The starting design is a 77-residue minibinder modelled against a RES domain-containing protein from Bacteria; the sequence used may be one domain of it. It lays three strands, their connecting loops and one helix across the target. On strand 2, Y21 packs on the target's F24, which K35 on strand 3 also covers while its side chain hydrogen-bonds to the backbone of G25. V31 and F43, on strands 3 and 4, fill a nonpolar patch around P10 and H13, with P59 beside V31 and F49 beside F43. In the loop between those strands, E39 forms a salt bridge with the target's R27, and I40 rests on Y37 and H52. S45 pairs with L57 through its backbone. On the helix, K58 and R62 bridge to the acidic D54 and D56, and Y63 covers I90.

Structures and outcomes alike are computed: each effect is a structure prediction model's judgement of the interface, and no experiment has confirmed it. Each round's swaps are made on the best design so far, called the reference.

Target sequence: MLVRVWRVVPAGHQAFDGEGTRPFGSRWVPKGLPAIYTSSTLSLAALEFFVHTDPDLLPAHLVAISADVPDDSIVREIALSGLPRTWRKIPAPAELQALGRSWIVAGKTMVLSVPSVVVPVERNYVLNPAHPEFHRIHTGEAQDFSFDPRMWKGKAGGANR

Starting design: MKKRIVEVELEDPDGDIFRAYLEKDDDDTNVAYAKFPEEIPGFFSFKSPEEFIKNAVKLAKRYMKDPEIVKIEIYEE

Predicted structure:
């Protein structure tokens, strides 16, 4: 079954190679390993982008990028019920990166499905671009994206409009 | 293909570290990114080098109380 995933990024940061997180690590993947974070819907991807920045600081030129995961047989799923109670904390517990490292080392799938910290009943998809079969994942063309200014009260809709 | 990278490191009283990065190349995008703690990058805009610093501090305050700049590095790749 085809799975379509989404990410929102600034236009100048569109590379689909996971190198943006390699120097620093990420919630589910330790420093030194590449990872591409995507979401199950464009709306979730937009929300993930939004919560990691400040509305006053939003970049002007965003794009939405889809990718098609050919079927769910290449997706490993981590169930919400199997996570430590602290899994949503910032900083994340080290166990999350240990799960991601184990997934990459095992190499059985190129996609890891994890619950979203922002909307835990929904899924984010972590892609391993270093996986030998990664070429089976196909990206669509980047599409211009913008947030509706009504998403931030008072700052975008101030009296001087 | 050389890029100039400006790194700003902020620390709070608890010793937590927030880092913001500006990669300057021919594209001139005026978009920087930040990492804290091991979340996905927080992208933010700026209009000047002064605003880059100011906005990095503003974003850091969403995660930590009373961040202070402890290091600014400029290097090329």
């Amino acid at each position: 079954m085809l799975v379509r995933v989404w990410r929102v990024v600034p236009a100048g940061h569109q590379a689909f190679d996971g190198e943006g997180t390699r120097p620093f690590g990420s919630r589910w993947v330790p420093k030194g390993l590449p990872a591409i974070y995507t979401s199950s819907t464009l709306s979730l991807a937009a929300l993930e982008f939004f919560v990691h920045t400040d509305p006053d600081l939003l970049p002007a030129h965003l794009v939405a990028i889809s990718a098609d995961v050919p079927d769910d047989s290449i997706v490993r799923e981590i169930a919400l019920s199997g996570l430590p109670r602290t899994w949503r904390k910032i900083p994340a517990p080290a166990e999350l990166q240990a799960l991601g490292r184990s997934w990459i080392v095992a190499g059985k799938t190129m996609v890891l499905s994890v619950p979203s910290v922002v909307v835990p009943v929904e899924r984010n998809y972590v892609l391993n671009p270093a996986h030998p079969e990664f070429h089976r994942i196909h990206t669509g063309e980047a599409q211009d994206f913008s947030f509706d200014p009504r998403m931030w009260k008072g700052k975008a809709g101030g009296a001087n409009r | 293909m050389k890029k100039r990278i400006v790194e700003v490191e902020l620390e709070d009283p608890d010793g937590d570290i927030f880092r913001a990065y500006l990669e300057k190349d021919d594209d001139d995008t005026n978009v920087a990114y930040a990492k804290f703690p091991e979340e996905i990058p927080g992208f933010f805009s700026f209009k000047s080098p002064e605003e880059f610093i100011k906005n990095a501090v503003k974003l850091a305050k969403r995660y930590m109380k009373d961040p202070e700049i402890v290091k600014i590095e400029i290097y090329e790749e």

Round 1 tests N55Y, on the helix. The swap appears strongly detrimental to predicted binding, so the starting design remains the reference. N55 packs on the target's L57. With tyrosine there, the model settles on no trustworthy placement, so new contacts cannot be read. Tyrosine is much larger than asparagine, and lack of room beside L57 is a likely reason.

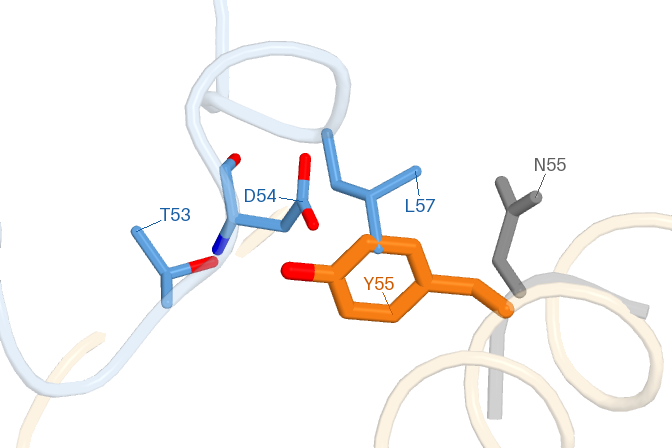
N55Y near the target's T53, D54 and L57, with the old side chain gray, the new one orange and target residues blue, the variant laid onto the earlier design's pose. Dashes in these pictures mark polar contacts in a single prediction; some don't hold up in repeat predictions, and the text doesn't count them.

Round 2 combines K35R on strand 3, E39D and I40H in the loop, and F43M on strand 4. The combined variant looks like a far worse binder than the reference by prediction, and it is set aside. In the reference, K35 covers F24 and bonds to the backbone of G25, E39 bridges to R27, I40 touches Y37 and H52, and F43 packs on P10, H13 and F49. None of the replacements gets a reliable pose. F43M gives up an aromatic ring, which may matter, but the round cannot say which swap does the damage.

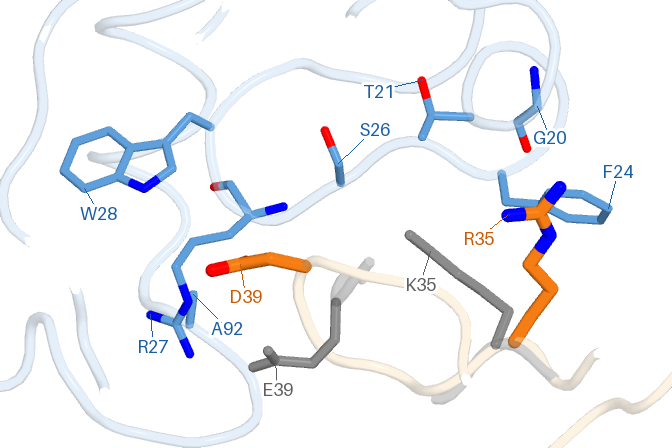
K35R and E39D near the target's G20, T21, F24, S26, R27, W28 and A92, laid onto the earlier design's pose.

Round 3 makes one swap, Y21R, on strand 2. In this variant, predicted recognition of the target is poorer than in the reference, which stays as it is. Y21 packs on the target's F24; R21 still does, and also reaches P23. The contacts therefore do not explain the drop, since the arginine touches slightly more of the target than the tyrosine did.

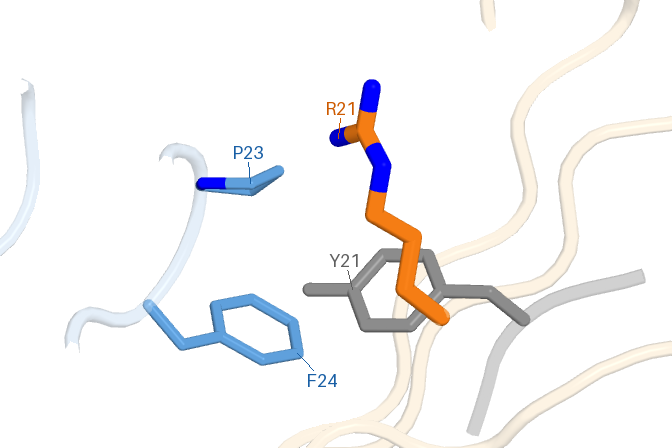
Y21R beside the target's P23 and F24.

Round 4 brings together E39R in the loop, F43L on strand 4, and N55L and R62E on the helix. With these swaps, the complex is predicted to form far less readily, and the reference is kept. E39 bridges to the target's R27, and R62 bridges to D54 while its side chain bonds to the backbone of T53. F43 fills the P10, H13 and F49 patch, and N55 packs on L57. The variant's pose is too uncertain to give replacement contacts. E39R and R62E each set like charges against each other, a probable source of trouble, though the other two swaps may contribute.

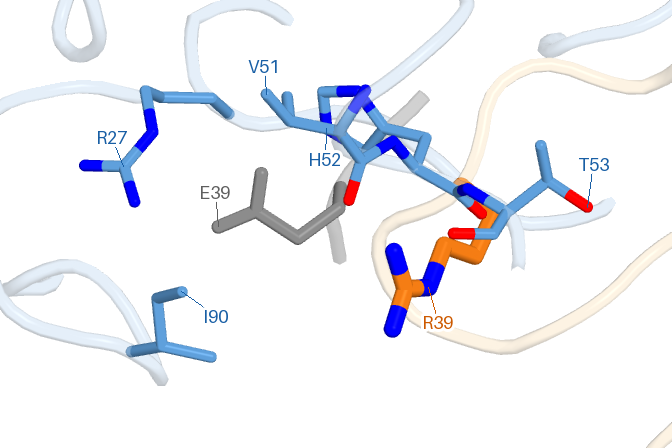
E39R near the target's R27, V51, H52, T53 and I90, laid onto the earlier design's pose.

Round 5 tests V31F on strand 3, E38N in the loop, and F43W and S45F on strand 4. Together they appear detrimental to predicted binding, and the reference does not change. F31 keeps H13 but loses P10 and P59. W43 holds P10, F49 and the backbone bond to T53, exchanging H13 for P59. N38 keeps its backbone pairing with R27 and adds contacts to A92 and Q97, while F45 keeps its pairing with L57 but loses the serine's side-chain hydrogen bond. Elsewhere, L59 gains D54. Crowding from the three larger aromatic side chains may outweigh the gains, but no single swap can be blamed.

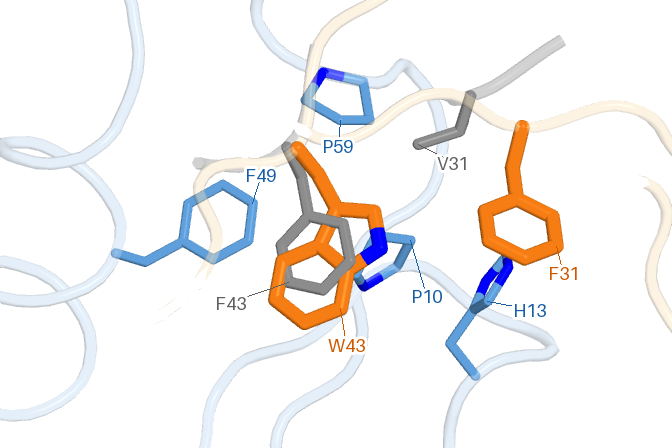
V31F and F43W around the target's P10, H13, F49 and P59.

Round 6 joins T29I in a loop, E38M in the loop after strand 3, and G42K and F43R on strand 4. The resulting variant looks like a far worse binder than the reference by prediction, and is not carried forward. T29 has no lasting contact with the target and G42 only grazes H52, whereas E38 pairs with R27 through its backbone and F43 sits on P10, H13 and F49. No dependable pose emerges for the new residues. F43R puts a charge where the target offers a largely nonpolar surface, a plausible cause that the other swaps leave unproven.

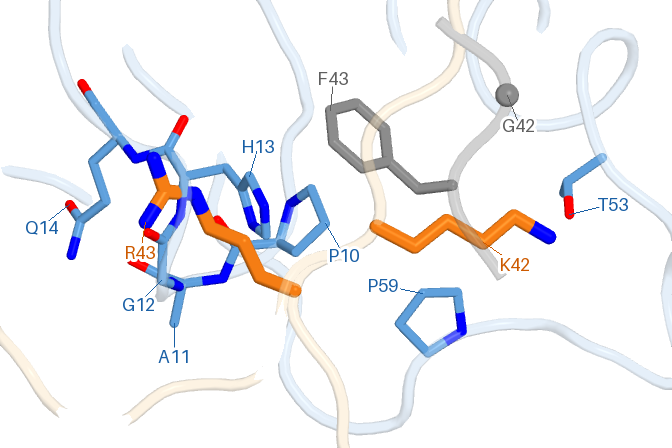
G42K and F43R near the target's P10, A11, G12, H13, Q14, T53 and P59, laid onto the earlier design's pose.

Round 7 combines Y33Q and K35S on strand 3 with E38G and I40H in the loop that follows. In this variant, predicted recognition of the target is improved over the reference, and all four swaps are carried forward. Y33 only brushes H13 and F24, while the side chain of Q33 bonds to the backbone of G20. S35 still packs on F24 but loses lysine's bond to G25. G38 has only light contacts in place of E38's packing on S26 and pairing with R27, and H40 keeps Y37 and H52. The new polar contact from Q33 may help, but the gain belongs to the set, not to any one member.

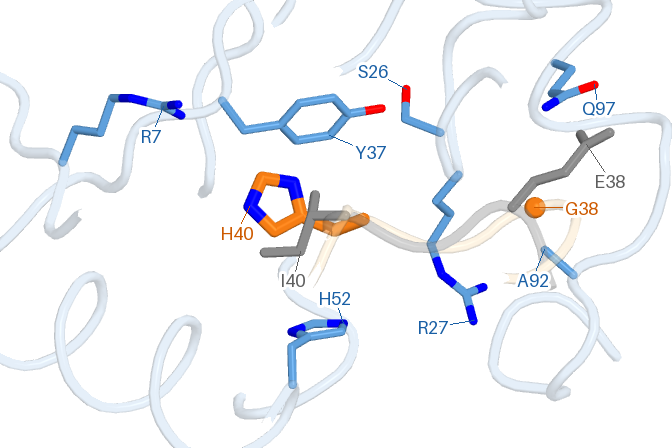
E38G and I40H near the target's R7, S26, R27, Y37, H52, A92 and Q97.

Round 8 tests F43V alone, on strand 4. With this swap, the complex is predicted to form far less readily, so the round 7 design remains the reference. F43 packs on the target's P10, H13 and F49, and its backbone bonds to T53. The valine variant has no pose firm enough to interpret. Valine is smaller and lacks an aromatic ring, so it probably fills this patch poorly.

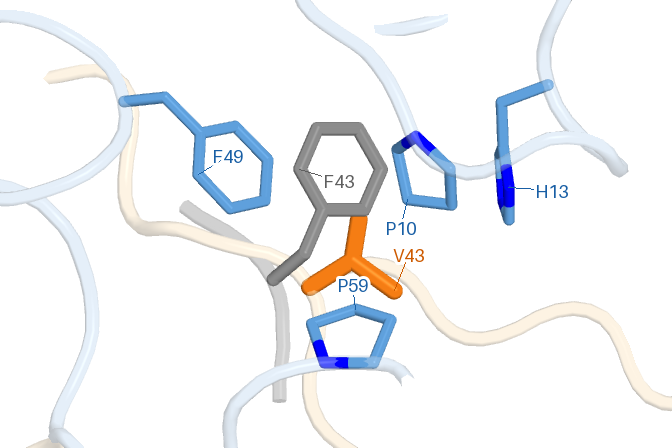
F43V near the target's P10, H13, F49 and P59.

Round 9 tests R19F, on strand 2. The swap appears inconsequential for predicted binding, and the reference keeps its arginine. R19 packs on the target's F24, and so does F19. One contact simply replaces another on the same residue, which fits the lack of change.

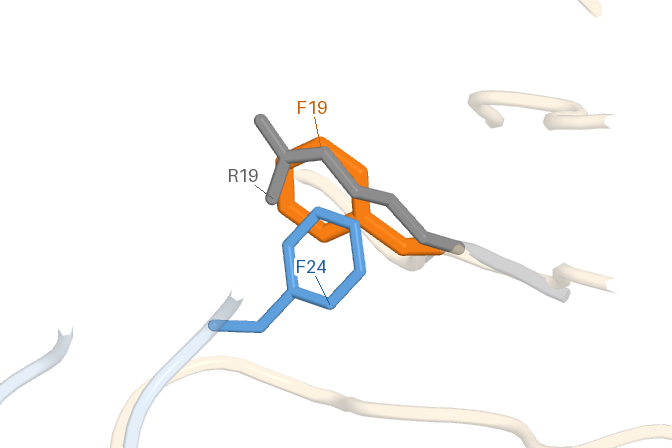
R19F beside the target's F24.

Round 10 tests L59V, on the helix. The variant looks like neither a better nor a worse binder than the reference by prediction, and the leucine stays. L59 packs on the target's T53, while the smaller V59 only skims H52, D54, L57 and T53. R62 also loses its salt bridge with D54, but Y63 gains packing on H52. These losses and the gain may roughly offset each other.

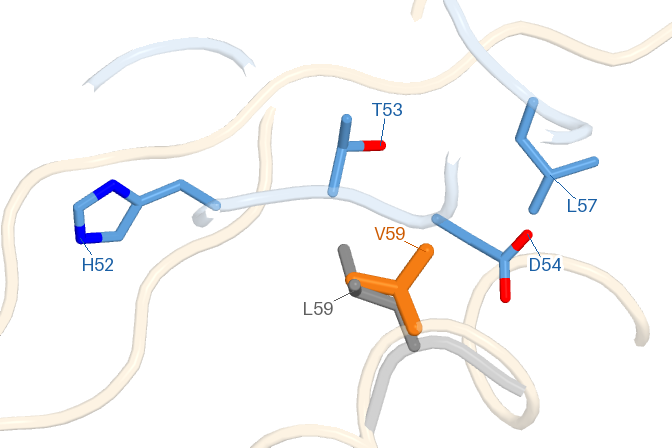
L59V near the target's H52, T53, D54 and L57.

Round 11 tests E39Y, in the loop between strands 3 and 4. In this variant, predicted recognition of the target is much poorer than in the reference, which is retained. E39 bridges to the target's R27 and packs on I90. Y39 keeps I90 and gains both packing and a hydrogen bond with H52, but R27 is left without its partner. Losing the negative charge opposite that arginine is the likely cost.

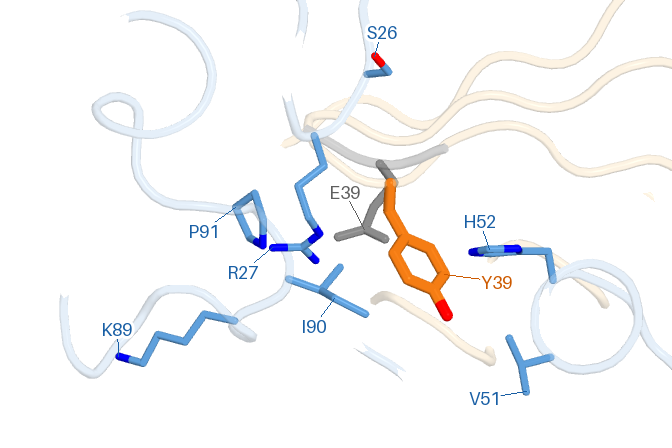
E39Y near the target's S26, R27, V51, H52, K89, I90 and P91.

Round 12 returns to Y21R on strand 2, now in the round 7 background. With this swap, the complex is predicted to form more readily, and R21 joins the reference. As in round 3, tyrosine's packing on the target's F24 becomes arginine packing on both P23 and F24. The contacts match the earlier attempt, but the surroundings do not: K35, which also sat on F24, is now serine. One less positive charge nearby may make arginine easier to accept.

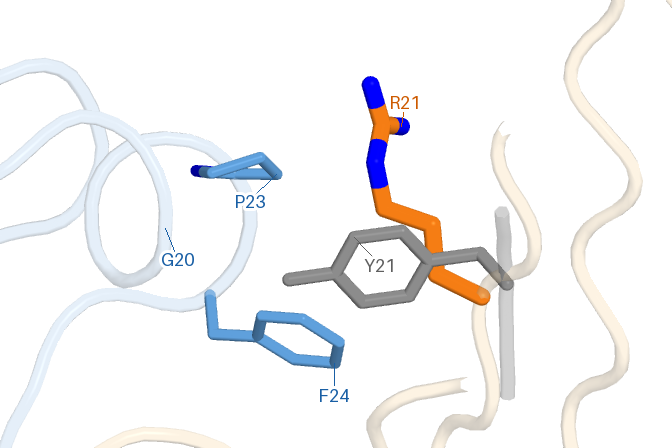
Y21R near the target's G20, P23 and F24, in the round 7 background.

Round 13 tests P41V, in the loop just before strand 4. The swap appears strongly detrimental to predicted binding, and the proline is kept. P41 packs on the target's T21 and F24; V41 loses both and gains a backbone bond to H52. Q33 gains H13, and E39 and Y63 gain contacts with H52, yet H40 loses S26, F43 loses its backbone bond to T53 and L59 loses T53. Valine lacks proline's rigid ring, so the loop may shift and disturb its neighbors.

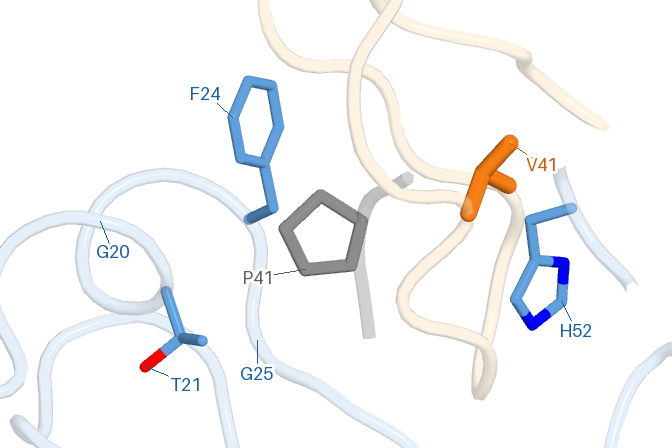
P41V near the target's G20, T21, F24, G25 and H52.

Round 14 tests F43P, on strand 4. The variant looks like a far worse binder than the reference by prediction, and F43 remains. P43 still touches P10 and F49 and adds P59, but loses H13 and the backbone bond to T53. V31 loses P10 and P59, and Q33 loses F24. New contacts from P37 to P91 and A92, and from G42 to H52, do not make up for this. Proline is smaller and not aromatic, so it likely fills the patch less well.

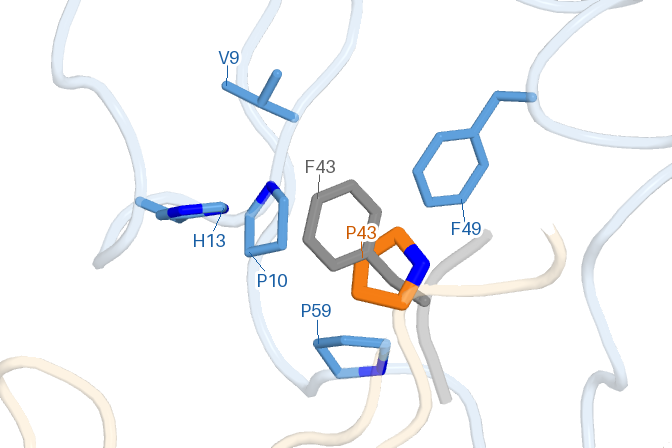
F43P near the target's V9, P10, H13, F49 and P59.

Round 15 returns to R19F on strand 2, now alongside R21. In this variant, predicted recognition of the target is improved over the reference, and F19 is carried forward. R19 only grazes the target's F24 in this background, whereas F19 packs on both P23 and F24. In round 9 phenylalanine reached F24 alone, so the wider nonpolar contact is a reasonable explanation for the different result.

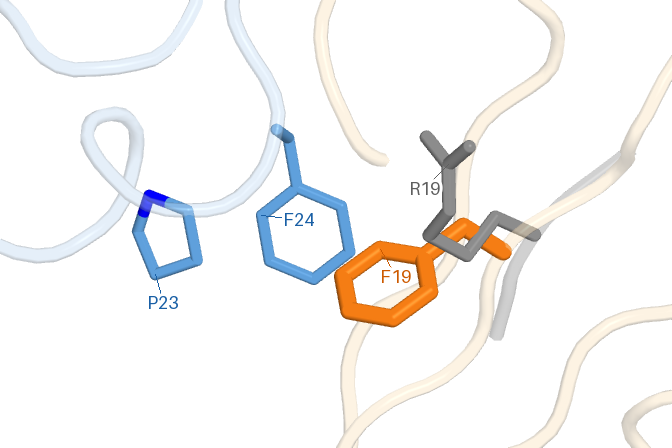
R19F beside the target's P23 and F24, in the background that carries R21.

Round 16 tests K58N, on the helix. With this swap, the complex is predicted to form far less readily, and the lysine stays. K58 bridges to the target's D56 and packs on L57; N58 makes no lasting contact. F36 also loses I90 and P91, and E39 loses its packing on R27. Asparagine is shorter and uncharged, so it cannot replace the salt bridge.

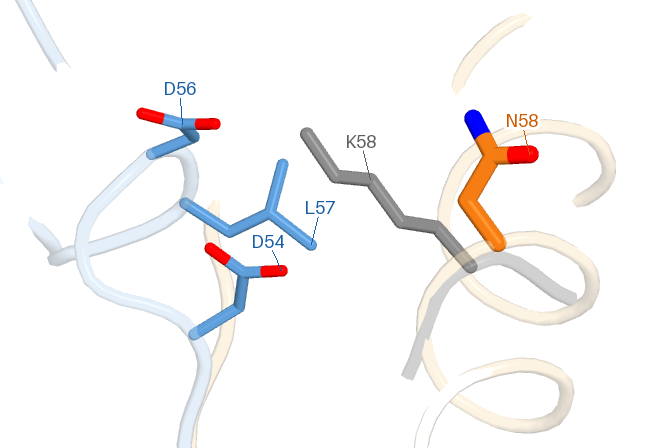
K58N near the target's D54, D56 and L57.

Round 17 tests E39A, in the loop between strands 3 and 4. The swap appears detrimental to predicted binding, and the reference is unchanged. E39 bridges to the target's R27 and packs on it and on I90, while A39 only grazes G25, S26 and R27. The neighboring G38 also loses its backbone pairing with R27. As with E39Y, the missing negative charge is the probable reason.

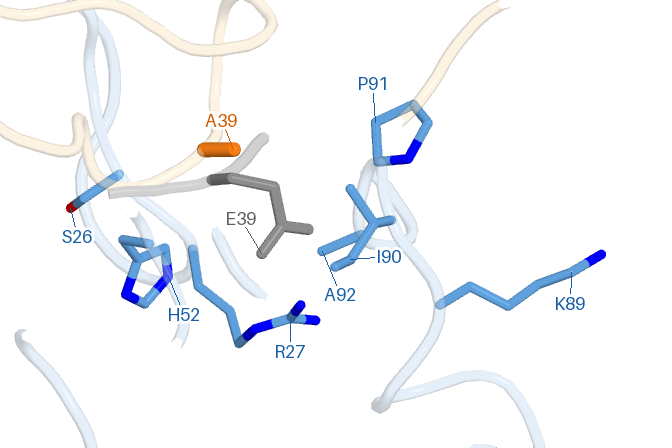
E39A near the target's S26, R27, H52, K89, I90, P91 and A92.

Round 18 tests Y63V, near the end of the helix. The variant looks like a worse binder than the reference by prediction, and the tyrosine is kept. Y63 packs on the target's I90, which V63 does not hold. H40 loses its packing on H52 and R62 its side-chain bond to the backbone of T53, while L59 gains L57. Valine is probably too small to cover I90 from this position.

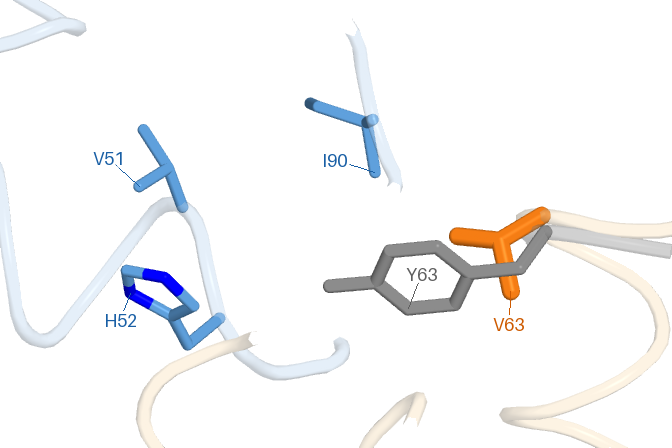
Y63V near the target's V51, H52 and I90.

Round 19 tests S45N, on strand 4. In this variant, predicted recognition of the target is about equal to that of the reference, and the serine stays. The backbone pairing with the target's L57 survives. The side-chain hydrogen bond moves from the backbone of L57 to that of L58, N45 packs on L57, and E39 loses its packing on R27. One small polar residue replaces another, which may be why little changes.

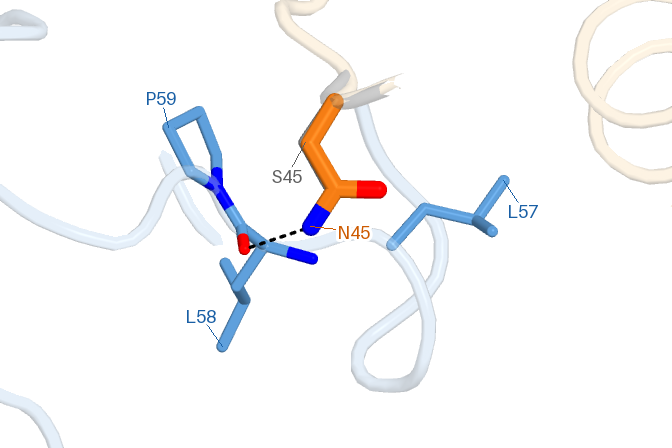
S45N near the target's L57, L58 and P59.

The overall best is therefore the round 15 design, which carries R19F, Y21R, Y33Q, K35S, E38G and I40H. It is predicted to bind far better than the starting design, and its modelled interface is confident.

Final design: MKKRIVEVELEDPDGDIFFARLEKDDDDTNVAQASFPGEHPGFFSFKSPEEFIKNAVKLAKRYMKDPEIVKIEIYEE

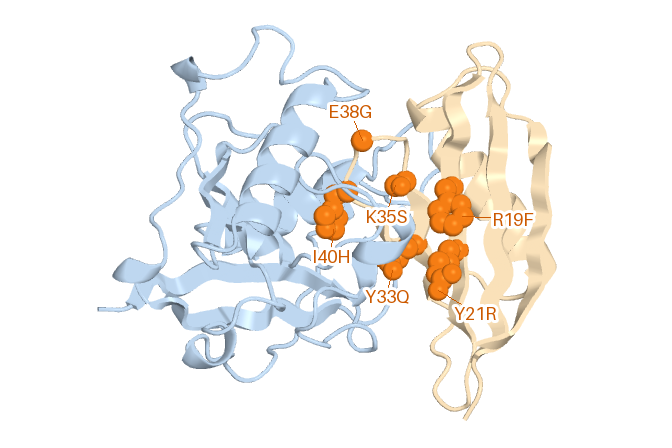
The whole final complex, with the target pale blue, the binder pale orange and the side chains that differ from the start shown as orange spheres.

The predictions favor a binder that meets this target with a few well-matched side chains. The nonpolar patch of P10, H13 and F49 wants an aromatic residue, and phenylalanine at 43 is the best found: valine and proline alone are both predicted to be much worse, and methionine, leucine, tryptophan and arginine appear only in sets that fall. R27 wants a negative charge, supplied by E39. Alanine and tyrosine each lose ground there, and aspartate and arginine occur only within failing sets. D56 wants a positive charge long enough to reach it, as K58 is.

Around P23 and F24, the predictions favor F19 with R21, but background matters: each swap helps only after other changes are in place. P41 covers T21 and F24 and is best left alone, as is Y63 over I90. Position 55, beside L57, does not appear to tolerate tyrosine, while leucine there was tried only in a failing set. Positions 45 and 59 are more forgiving, with S45N and L59V predicted to be neutral, though S45F belongs to a set that does worse.

Some lessons stay open. Q33, S35, G38 and H40 arrive together, so their separate worth is unknown, and I40H also appears in a set that fails. What the predictions most clearly advise against is shrinking F43, removing the charge from E39 or K58, and replacing P41 with valine.